# Nanobody changes against a Kroppenstedtia eburnea PIN family protein

The target was a putative toxin-antitoxin system toxin component, PIN family, from Kroppenstedtia eburnea.

Target sequence: MSENQFRVLVDTSALISAMLFRGESRKFLETILEKHRLVLSTFIISETSRVVAKKFPDQLGFWDRQLSQMSFELVYTPEDFSQLDLPQIRDENDLPILASAVISQPDLIVTGDKDFKSPEIQEYFAIYTPGEFLRFFESEE

Starting nanobody, numbered sequentially: QVQLQESGGGLVQPGGSLRLSCAASGSISDFIRVGWYRQPPGKQREWVATISRRGTIFYADSVKGRFAISRDNAKNTVYLQMNDLKPEDTAVYYCNAVARGYLSWGQGTQVTVSS

Backbone model:
Amino acid sequence: MSENQFRVLVDTSALISAMLFRGESRKFLETILEKHRLVLSTFIISETSRVVAKKFPDQLGFWDRQLSQMSFELVYTPEDFSQLDLPQIRDENDLPILASAVISQPDLIVTGDKDFKSPEIQEYFAIYTPGEFLRFFESEE
Amino acid sequence: QVQLQESGGGLVQPGGSLRLSCAASGSISDFIRVGWYRQPPGKQREWVATISRRGTIFYADSVKGRFAISRDNAKNTVYLQMNDLKPEDTAVYYCNAVARGYLSWGQGTQVTVSS
């Protein structure tokens, strides 16, 4: 039997924070990489790389190297979501992340974005902040 | 913490049907989602189907049209009806349930499709 391994989707801002900044923001990602299965979509990879290139250009080489060394499940995010049954979300800029979750069906989503904590979205997905994720797994360990 | 137990696996011929059950030790009405996964011989565990609290259903492409997930809150049980079974459906089938603050897995039930 598997050791309670989860498939965990990590949103763009949480991924950038974990990979570029050390300490507590990194620890949740390390737990996922060590004990679980990280799920990323093509949108998440493209968007995080775009943000790093624009806002943290001196770290882009480091970013590319870290991403290439990580083990994760890759999911294709289509350009057209119209055939997907997506829950409502206030910020339409979050639709590609939501589509990534609907397509990949992760067990958990780690995000700091409060828009994902709406009742509508929580009917479909278990949503944790990085801090909540750590507390949950430290209790289990 | 709710415990899950799968049943209904067995040996079946290609084209046959089986119904798997995932019985919970407590109420399933608070589960955000219940999923079925399978682990084929020598391969990693893969997602098969999910049913949300609202009753929205998702299937992996490989089983769409052949498998049907459902839930019975009164019996605290989730089902996977498997029709038109193929040799590539041979696997140990697991259910999981996601609730706020924890995730639970069942022990698994073996499905073997062979002539």
């Amino acid at each position: 039997m598997s050791e309670n391994q989860f498939r965990v989707l990590v949103d763009t801002s949480a991924l950038i924070s974990a990979m570029l900044f050390r300490g507590e923001s990194r620890k949740f990602l390390e737990t996922i990489l060590e004990k679980h299965r990280l799920v990323l979509s093509t949108f998440i990879i493209s968007e995080t790389s775009r943000v790093v290139a624009k806002k943290f250009p001196d770290q882009l080489g480091f970013w590319d190297r870290q991403l290439s060394q990580m083990s994760f499940e890759l999911v294709y995010t289509p350009e057209d979501f119209s055939q997907l049954d997506l829950p409502q979300i206030r910020d339409e800029n979050d639709l590609p992340i939501l589509a990534s979750a609907v397509i990949s069906q992760p067990d958990l989503i780690v995000t700091g974005d409060k828009d994902f904590k709406s009742p509508e979205i929580q009917e479909y997905f278990a949503i944790y902040t990085p801090g909540e994720f750590l507390r949950f797994f430290e209790s289990e360990e | 913490q709710v415990q899950l137990q799968e049943s209904g696996g067995g040996l079946v011929q290609p084209g046959g049907s089986l119904r798997l059950s995932c019985a919970a030790s407590g109420s399933i009405s608070d589960f955000i989602r219940v999923g079925w996964y399978r682990q084929p011989p020598g391969k990693q565990r893969e997602w098969v189907a999910t049913i949300s609290r609202r009753g929205t259903i998702f299937y992996a492409d490989s089983v769409k049209g052949r498998f049907a997930i459902s839930r019975d809150n009164a019996k605290n049980t989730v089902y996977l009806q498997m029709n038109d079974l193929k040799p590539e459906d041979t696997a140990v089938y697991y259910c999981n349930a996601v609730a706020r603050g924890y995730l639970s897995w069942g022990q698994g039930t073996q499905v073997t499709v062979s002539s």

Every structure and every verdict on binding here was computed, not measured.

## Arg100Tyr + Leu103Tyr

Both changes lay in the binder's CDR3, where Arg100 sat near the like-charged target Lys117 and Leu103 rested against target Phe6 and Asp107. With the two tyrosines, the modelled complex appeared far less stable than the starting one. No reliable pose emerged, so neither change could be singled out.

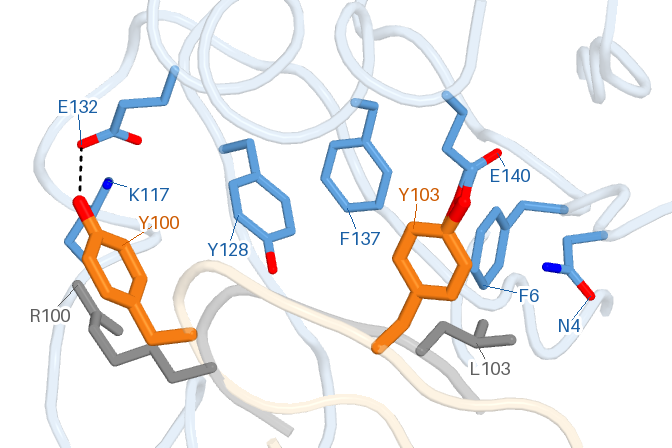
Arg100Tyr + Leu103Tyr near target Phe6, Lys117 and Tyr128, with old side chains gray, new ones orange and target residues blue. Only one of the repeated predictions is pictured each time, with dashes for its possible hydrogen bonds; only those that persist from model to model count as bonds in the text.

## Ile32Ser

Ile32, in CDR1, lay against target Phe125 and Ala126. The serine mutant was predicted to be a worse binder than the start. Ser32 only grazed target Gln122 and Glu123, suggesting that lost hydrophobic packing outweighed contacts gained elsewhere.

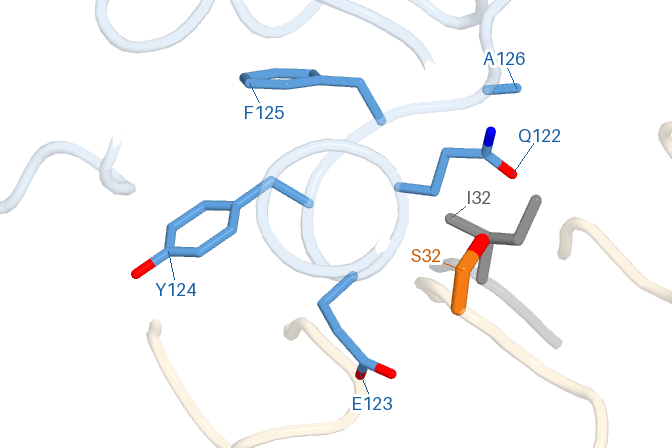
Ile32Ser with target Gln122, Glu123, Phe125 and Ala126.

## Arg33Lys

Arg33, in CDR1, hydrogen-bonded to target Gln105 and the Tyr124 backbone and touched Phe125. Modelled with the target, the lysine mutant seemed a far stronger binder and became the best design so far.

Lys33 kept the bond to target Gln105, bonded to the Pro106 backbone and lay against Asp107, while binder Tyr37 gained contact with target Arg7. The shorter cation probably fitted better beside that backbone and the acidic side chain.

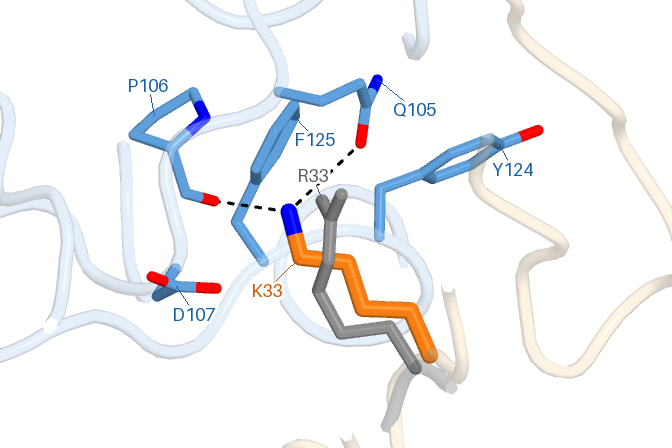
Arg33Lys with target Gln105, Pro106, Asp107 and Tyr124.

## Lys33Arg + Ser52Phe

This mutant restored arginine in place of Lys33, which touched target Gln105, Pro106 and Asp107, and enlarged CDR2 Ser52, which grazed target Glu123 and Tyr124. Introducing the pair sharply lowered predicted affinity relative to the best design so far. The binder could not be placed reliably. Undoing the lysine probably contributed, but the phenylalanine's effect was not isolated.

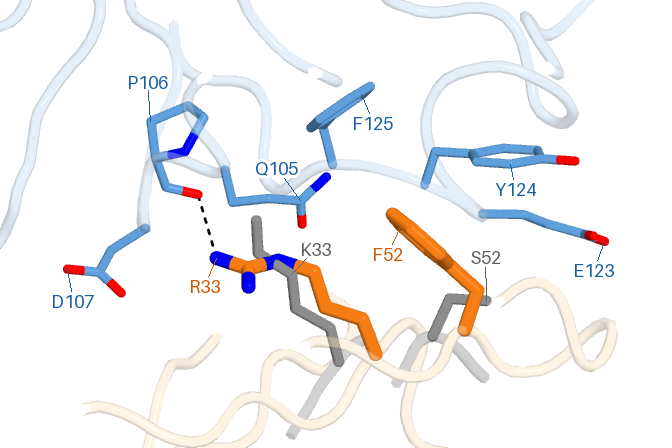
Lys33Arg + Ser52Phe with target Gln105, Asp107, Glu123 and Tyr124.

## Arg54Lys + Gly101Glu

CDR2 Arg54 rested against target Glu123, and the backbone of CDR3 Gly101 hydrogen-bonded to target Tyr128. Our calculations indicated that the pair favored complex formation, and both changes were carried forward with Lys33.

Lys54 still touched target Glu123, Glu101 met target Phe136, and the backbone of binder Arg100 now bonded to target Tyr128. Binder Ile32 lost target Phe125, and Lys33 lost its bond to target Gln105. The added CDR3 packing may have helped, though neither change was tested alone.

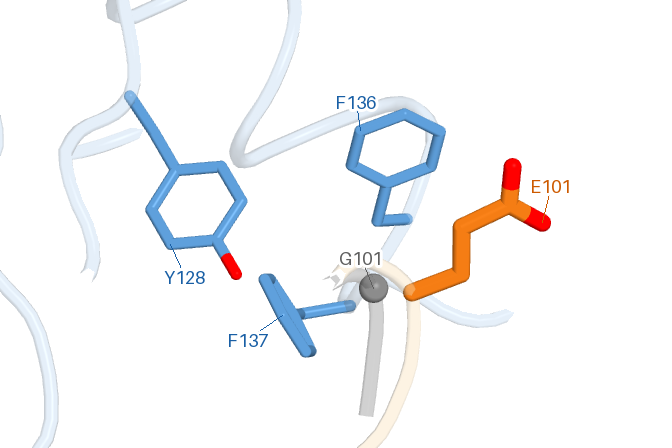
Gly101Glu with target Tyr128, Phe136 and Phe137.

## Leu103His

Binder Leu103 now nestled among target Phe6, Asp107, Leu108 and Phe137. Carrying histidine there, the modelled complex appeared far less stable than the best design so far. His103 retained only target Phe6, and hydrogen bonds from binder Tyr37 to target Arg7 and binder Asn96 to target Asp107 disappeared. A polar ring probably suited this largely hydrophobic patch poorly.

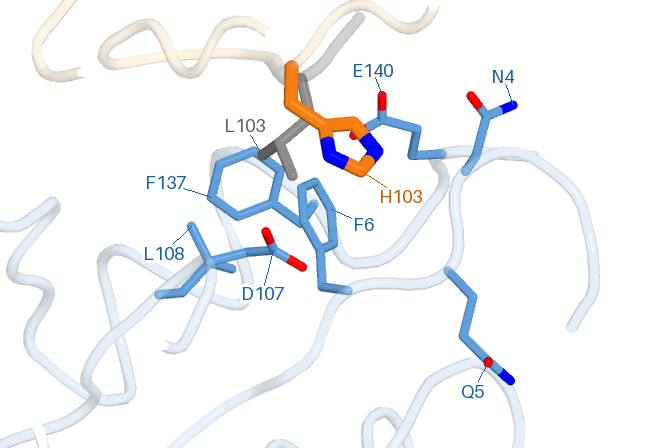
Leu103His with target Phe6, Asp107, Leu108 and Phe137.

## Phe58Arg

Phe58, in CDR2, covered target Val102, Gln105 and Tyr124. The prediction marked the arginine mutant as probably a worse binder. Arg58 kept the latter two contacts but lost Val102, and binder Tyr37 parted from target Arg7. A flexible, charged chain seemed a poor substitute for the ring's nonpolar face.

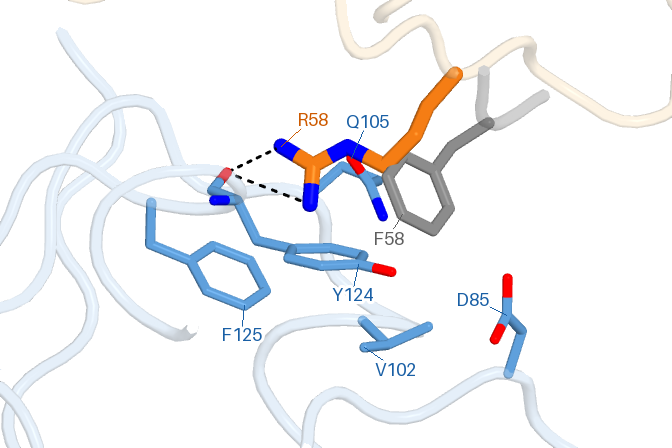
Phe58Arg with target Val102, Gln105 and Tyr124.

## Arg53His

Arg53, in CDR2, only brushed target Glu123 in the best design so far. In the modelled complex, the histidine mutant seemed no different as a binder, and it was not kept. His53 made the same marginal contact, suggesting that little depended on this side chain.

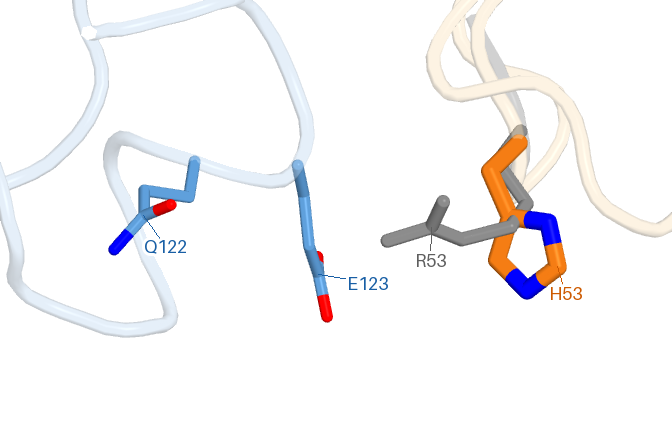
Arg53His with target Gln122 and Glu123.

## Arg53Val

The same binder arginine, at the edge of target Glu123, was next changed to valine. Introducing it left predicted affinity about the same, and Arg53 stayed. Val53 made no lasting target contact, again consistent with a peripheral position.

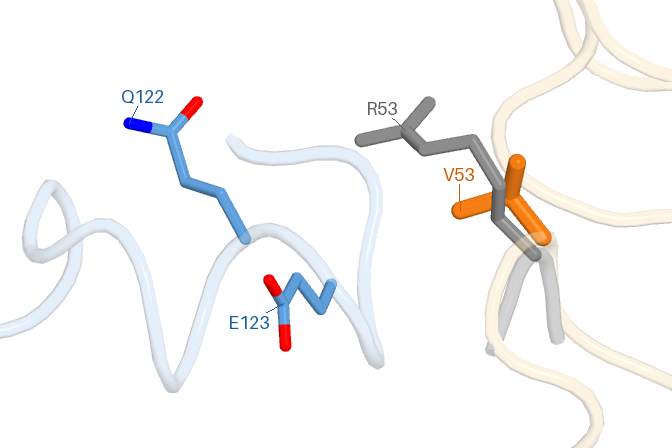
Arg53Val with target Gln122 and Glu123.

## Glu101Pro

Binder Glu101 leaned on target Phe136. Our calculations indicated that proline there strongly disfavored complex formation. Pro101 kept that contact and made a backbone hydrogen bond to target Tyr128, but binder Ala99 lost its own bond to that tyrosine and binder Ile32 left target Ala126. Proline's rigid backbone may have distorted a loop that accommodated both glycine and glutamate.

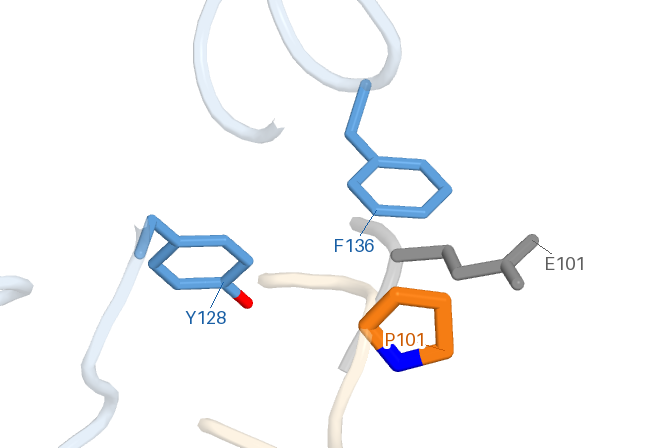
Glu101Pro with target Tyr128 and Phe136.

## Lys33Tyr

Binder Lys33 bonded to the backbone of target Pro106 and touched Asp107. With tyrosine in its place, the computed complex appeared far less stable than the best design so far. There was no dependable pose to inspect, but a bulky, neutral ring plausibly could not replace a slender cation here.

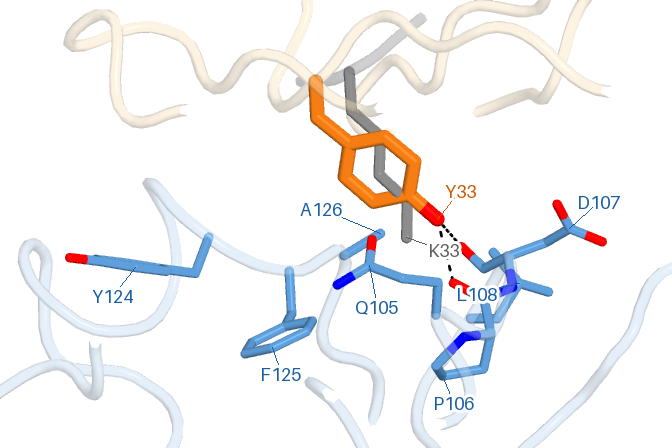
Lys33Tyr with target Gln105, Pro106, Asp107 and Phe125.

## Thr56Arg

Thr56, in CDR2, sat against target Tyr124. The arginine mutant was predicted to be a better binder and became the best design so far. Arg56 kept that packing, added a hydrogen bond to the same tyrosine and formed a salt bridge with target Asp85. Its length and charge probably let it engage an acid beyond threonine's reach.

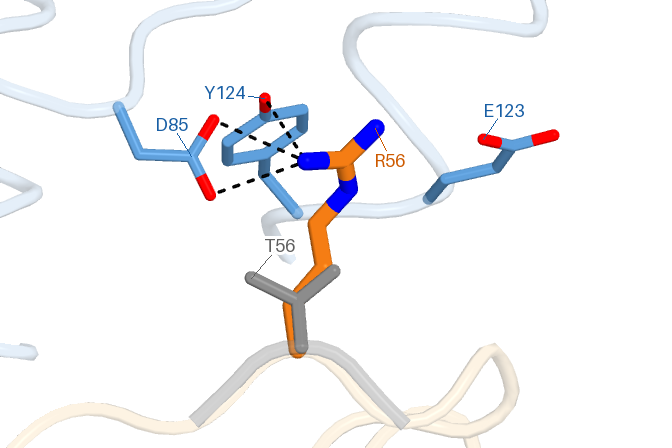
Thr56Arg with target Asp85, Glu123 and Tyr124.

## Lys33Asn

Asparagine replaced binder Lys33, the partner of target Pro106 and Asp107. Modelled in the complex, this mutant seemed a weaker binder than the best design so far. Asn33 bonded instead to the backbone of target Tyr124, as the original arginine had. It probably lacked the reach and charge to occupy lysine's site.

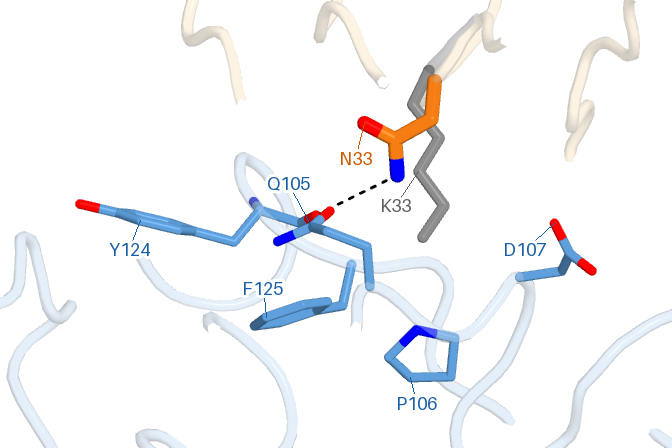
Lys33Asn with target Pro106, Asp107 and Tyr124.

## Leu103Arg

Binder Leu103 contacted target Phe6 and Asp107 at this stage. Introducing arginine greatly lowered predicted affinity, and no trustworthy pose was found. As with histidine, the likely problem was a polar group in mostly hydrophobic surroundings, despite the nearby aspartate.

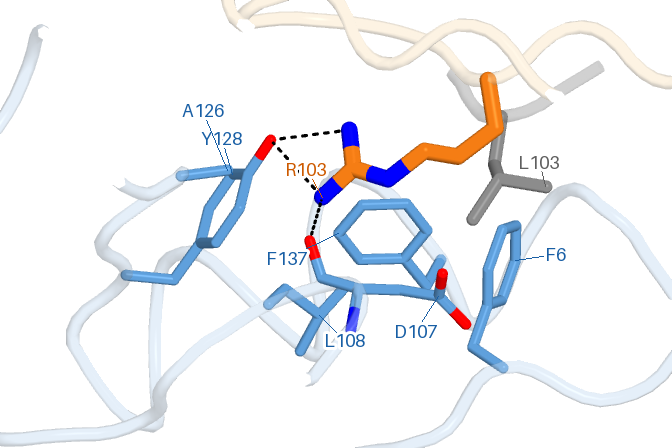
Leu103Arg with target Phe6, Asp107, Leu108 and Phe137.

## Thr50Gln + Phe58Leu

In CDR2, Thr50 skimmed target Gln105, while Phe58 spanned target Val102, Gln105 and Tyr124. Our calculations indicated that the pair strongly disfavored complex formation.

Gln50 only grazed target Gln105 and Tyr124, and Leu58 scarcely reached Gln105. The binder's framework also lost hydrogen bonds to target Arg7 and Arg37. Loss of the broad aromatic ring was a plausible cause, although the glutamine may have contributed.

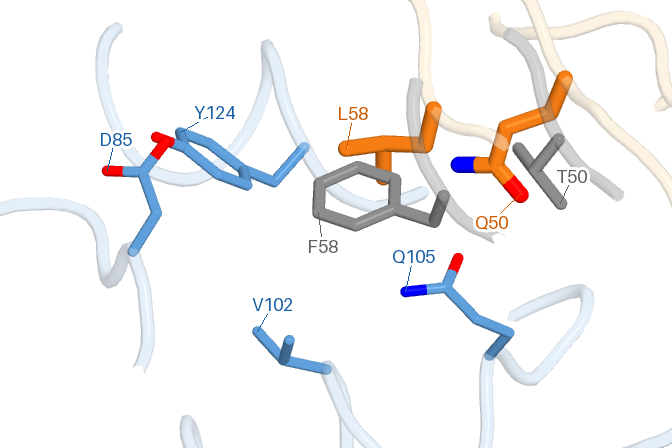
Thr50Gln + Phe58Leu with target Val102, Gln105 and Tyr124.

## Arg56Met

Binder Arg56 paired with target Asp85 and both bonded to and lay against target Tyr124. Carrying methionine, the modelled complex appeared less stable than the best design so far. Met56 touched target Pro87 and Tyr124 but made neither polar interaction, suggesting that arginine's charged tip mattered beyond its length.

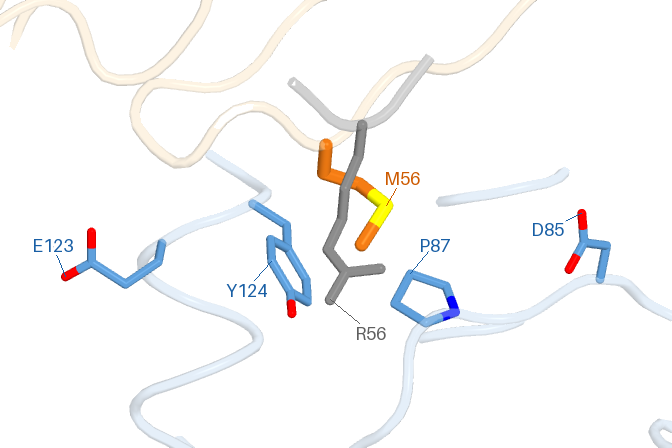
Arg56Met with target Asp85, Pro87 and Tyr124.

## Phe58Lys

Lysine replaced binder Phe58, whose ring lay across target Val102, Gln105 and Tyr124. The prediction pointed to a far worse binder. Lys58 formed a salt bridge with target Asp85 and kept Gln105, but lost Val102 and Tyr124. The new charge pair apparently could not make up for the missing packing.

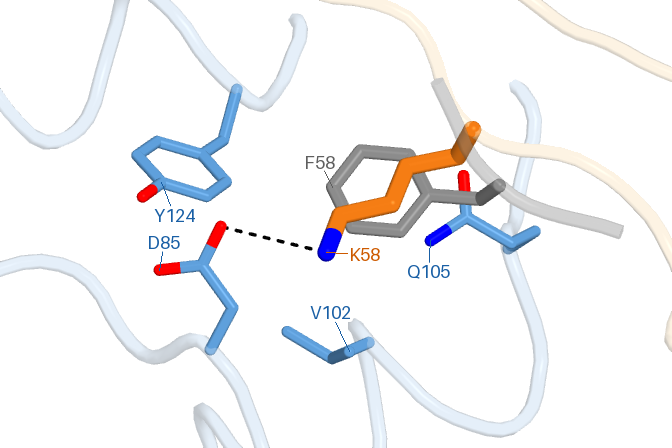
Phe58Lys with target Asp85, Val102, Gln105 and Tyr124.

## Phe58Ser + Arg100Pro

Binder Phe58 touched target Val102, Gln105 and Tyr124. Binder Arg100, though near target Lys117, formed a salt bridge with target Glu132, bonded to the Ile127 backbone, and held Tyr128 through packing and a backbone hydrogen bond. Modelled with the target, the double mutant seemed a weaker binder.

Ser58 only brushed target Gln105, and Pro100 kept just the backbone bond to target Tyr128. Either loss could have mattered. The contacts did not explain why the setback was smaller than with Phe58Lys.

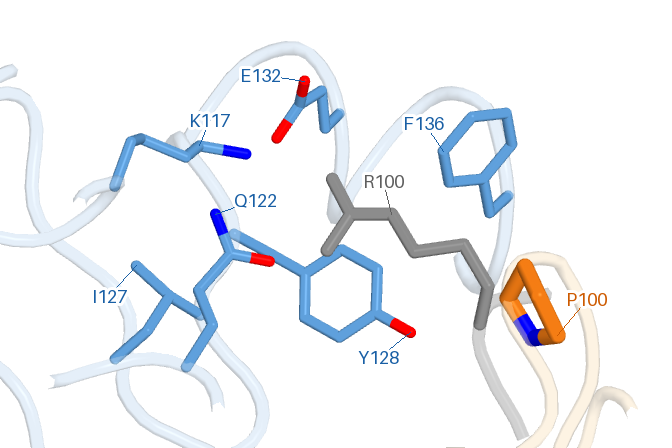
Arg100Pro with target Lys117, Ile127, Tyr128 and Glu132.

## Arg33Lys + Arg54Lys + Thr56Arg + Gly101Glu

The best design overall carried these four changes. It was predicted to bind far better than the start, with a confidently modelled interface.

Final sequence: QVQLQESGGGLVQPGGSLRLSCAASGSISDFIKVGWYRQPPGKQREWVATISRKGRIFYADSVKGRFAISRDNAKNTVYLQMNDLKPEDTAVYYCNAVAREYLSWGQGTQVTVSS

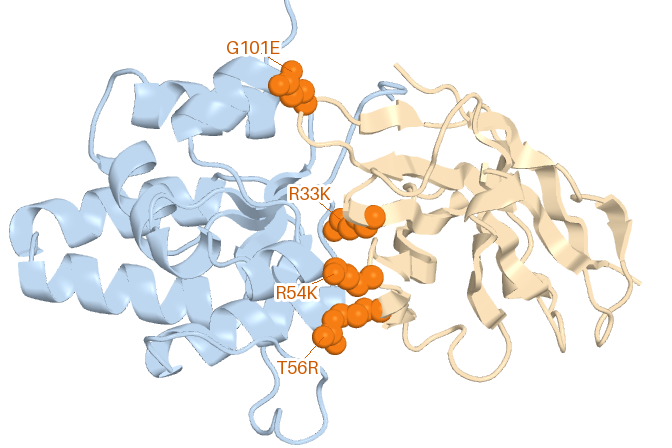
The whole final complex, with the target pale blue, the binder pale orange and side chains that differ from the start as orange spheres.

The predictions favored two precisely placed cations on the binder: lysine at 33, beside target Pro106 and Asp107, and arginine at 56, reaching target Asp85 and Tyr124. They also favored nonpolar packing from Phe58 on target Val102, Gln105 and Tyr124, Leu103 on target Phe6, and Ile32 on target Ala126.

In the preferred model, the CDR3 backbone at 99 and 100 bonded to target Tyr128, and binder Tyr37 and Asn96 bonded to target Asp107. Binder Lys54 and Glu101 were supported only as a pair, while position 53 tolerated both histidine and valine.

The predictions argued against serine at 32, arginine, tyrosine or asparagine at 33, methionine at 56, loss of the aromatic ring at 58, proline at 101, and polar or charged side chains at 103.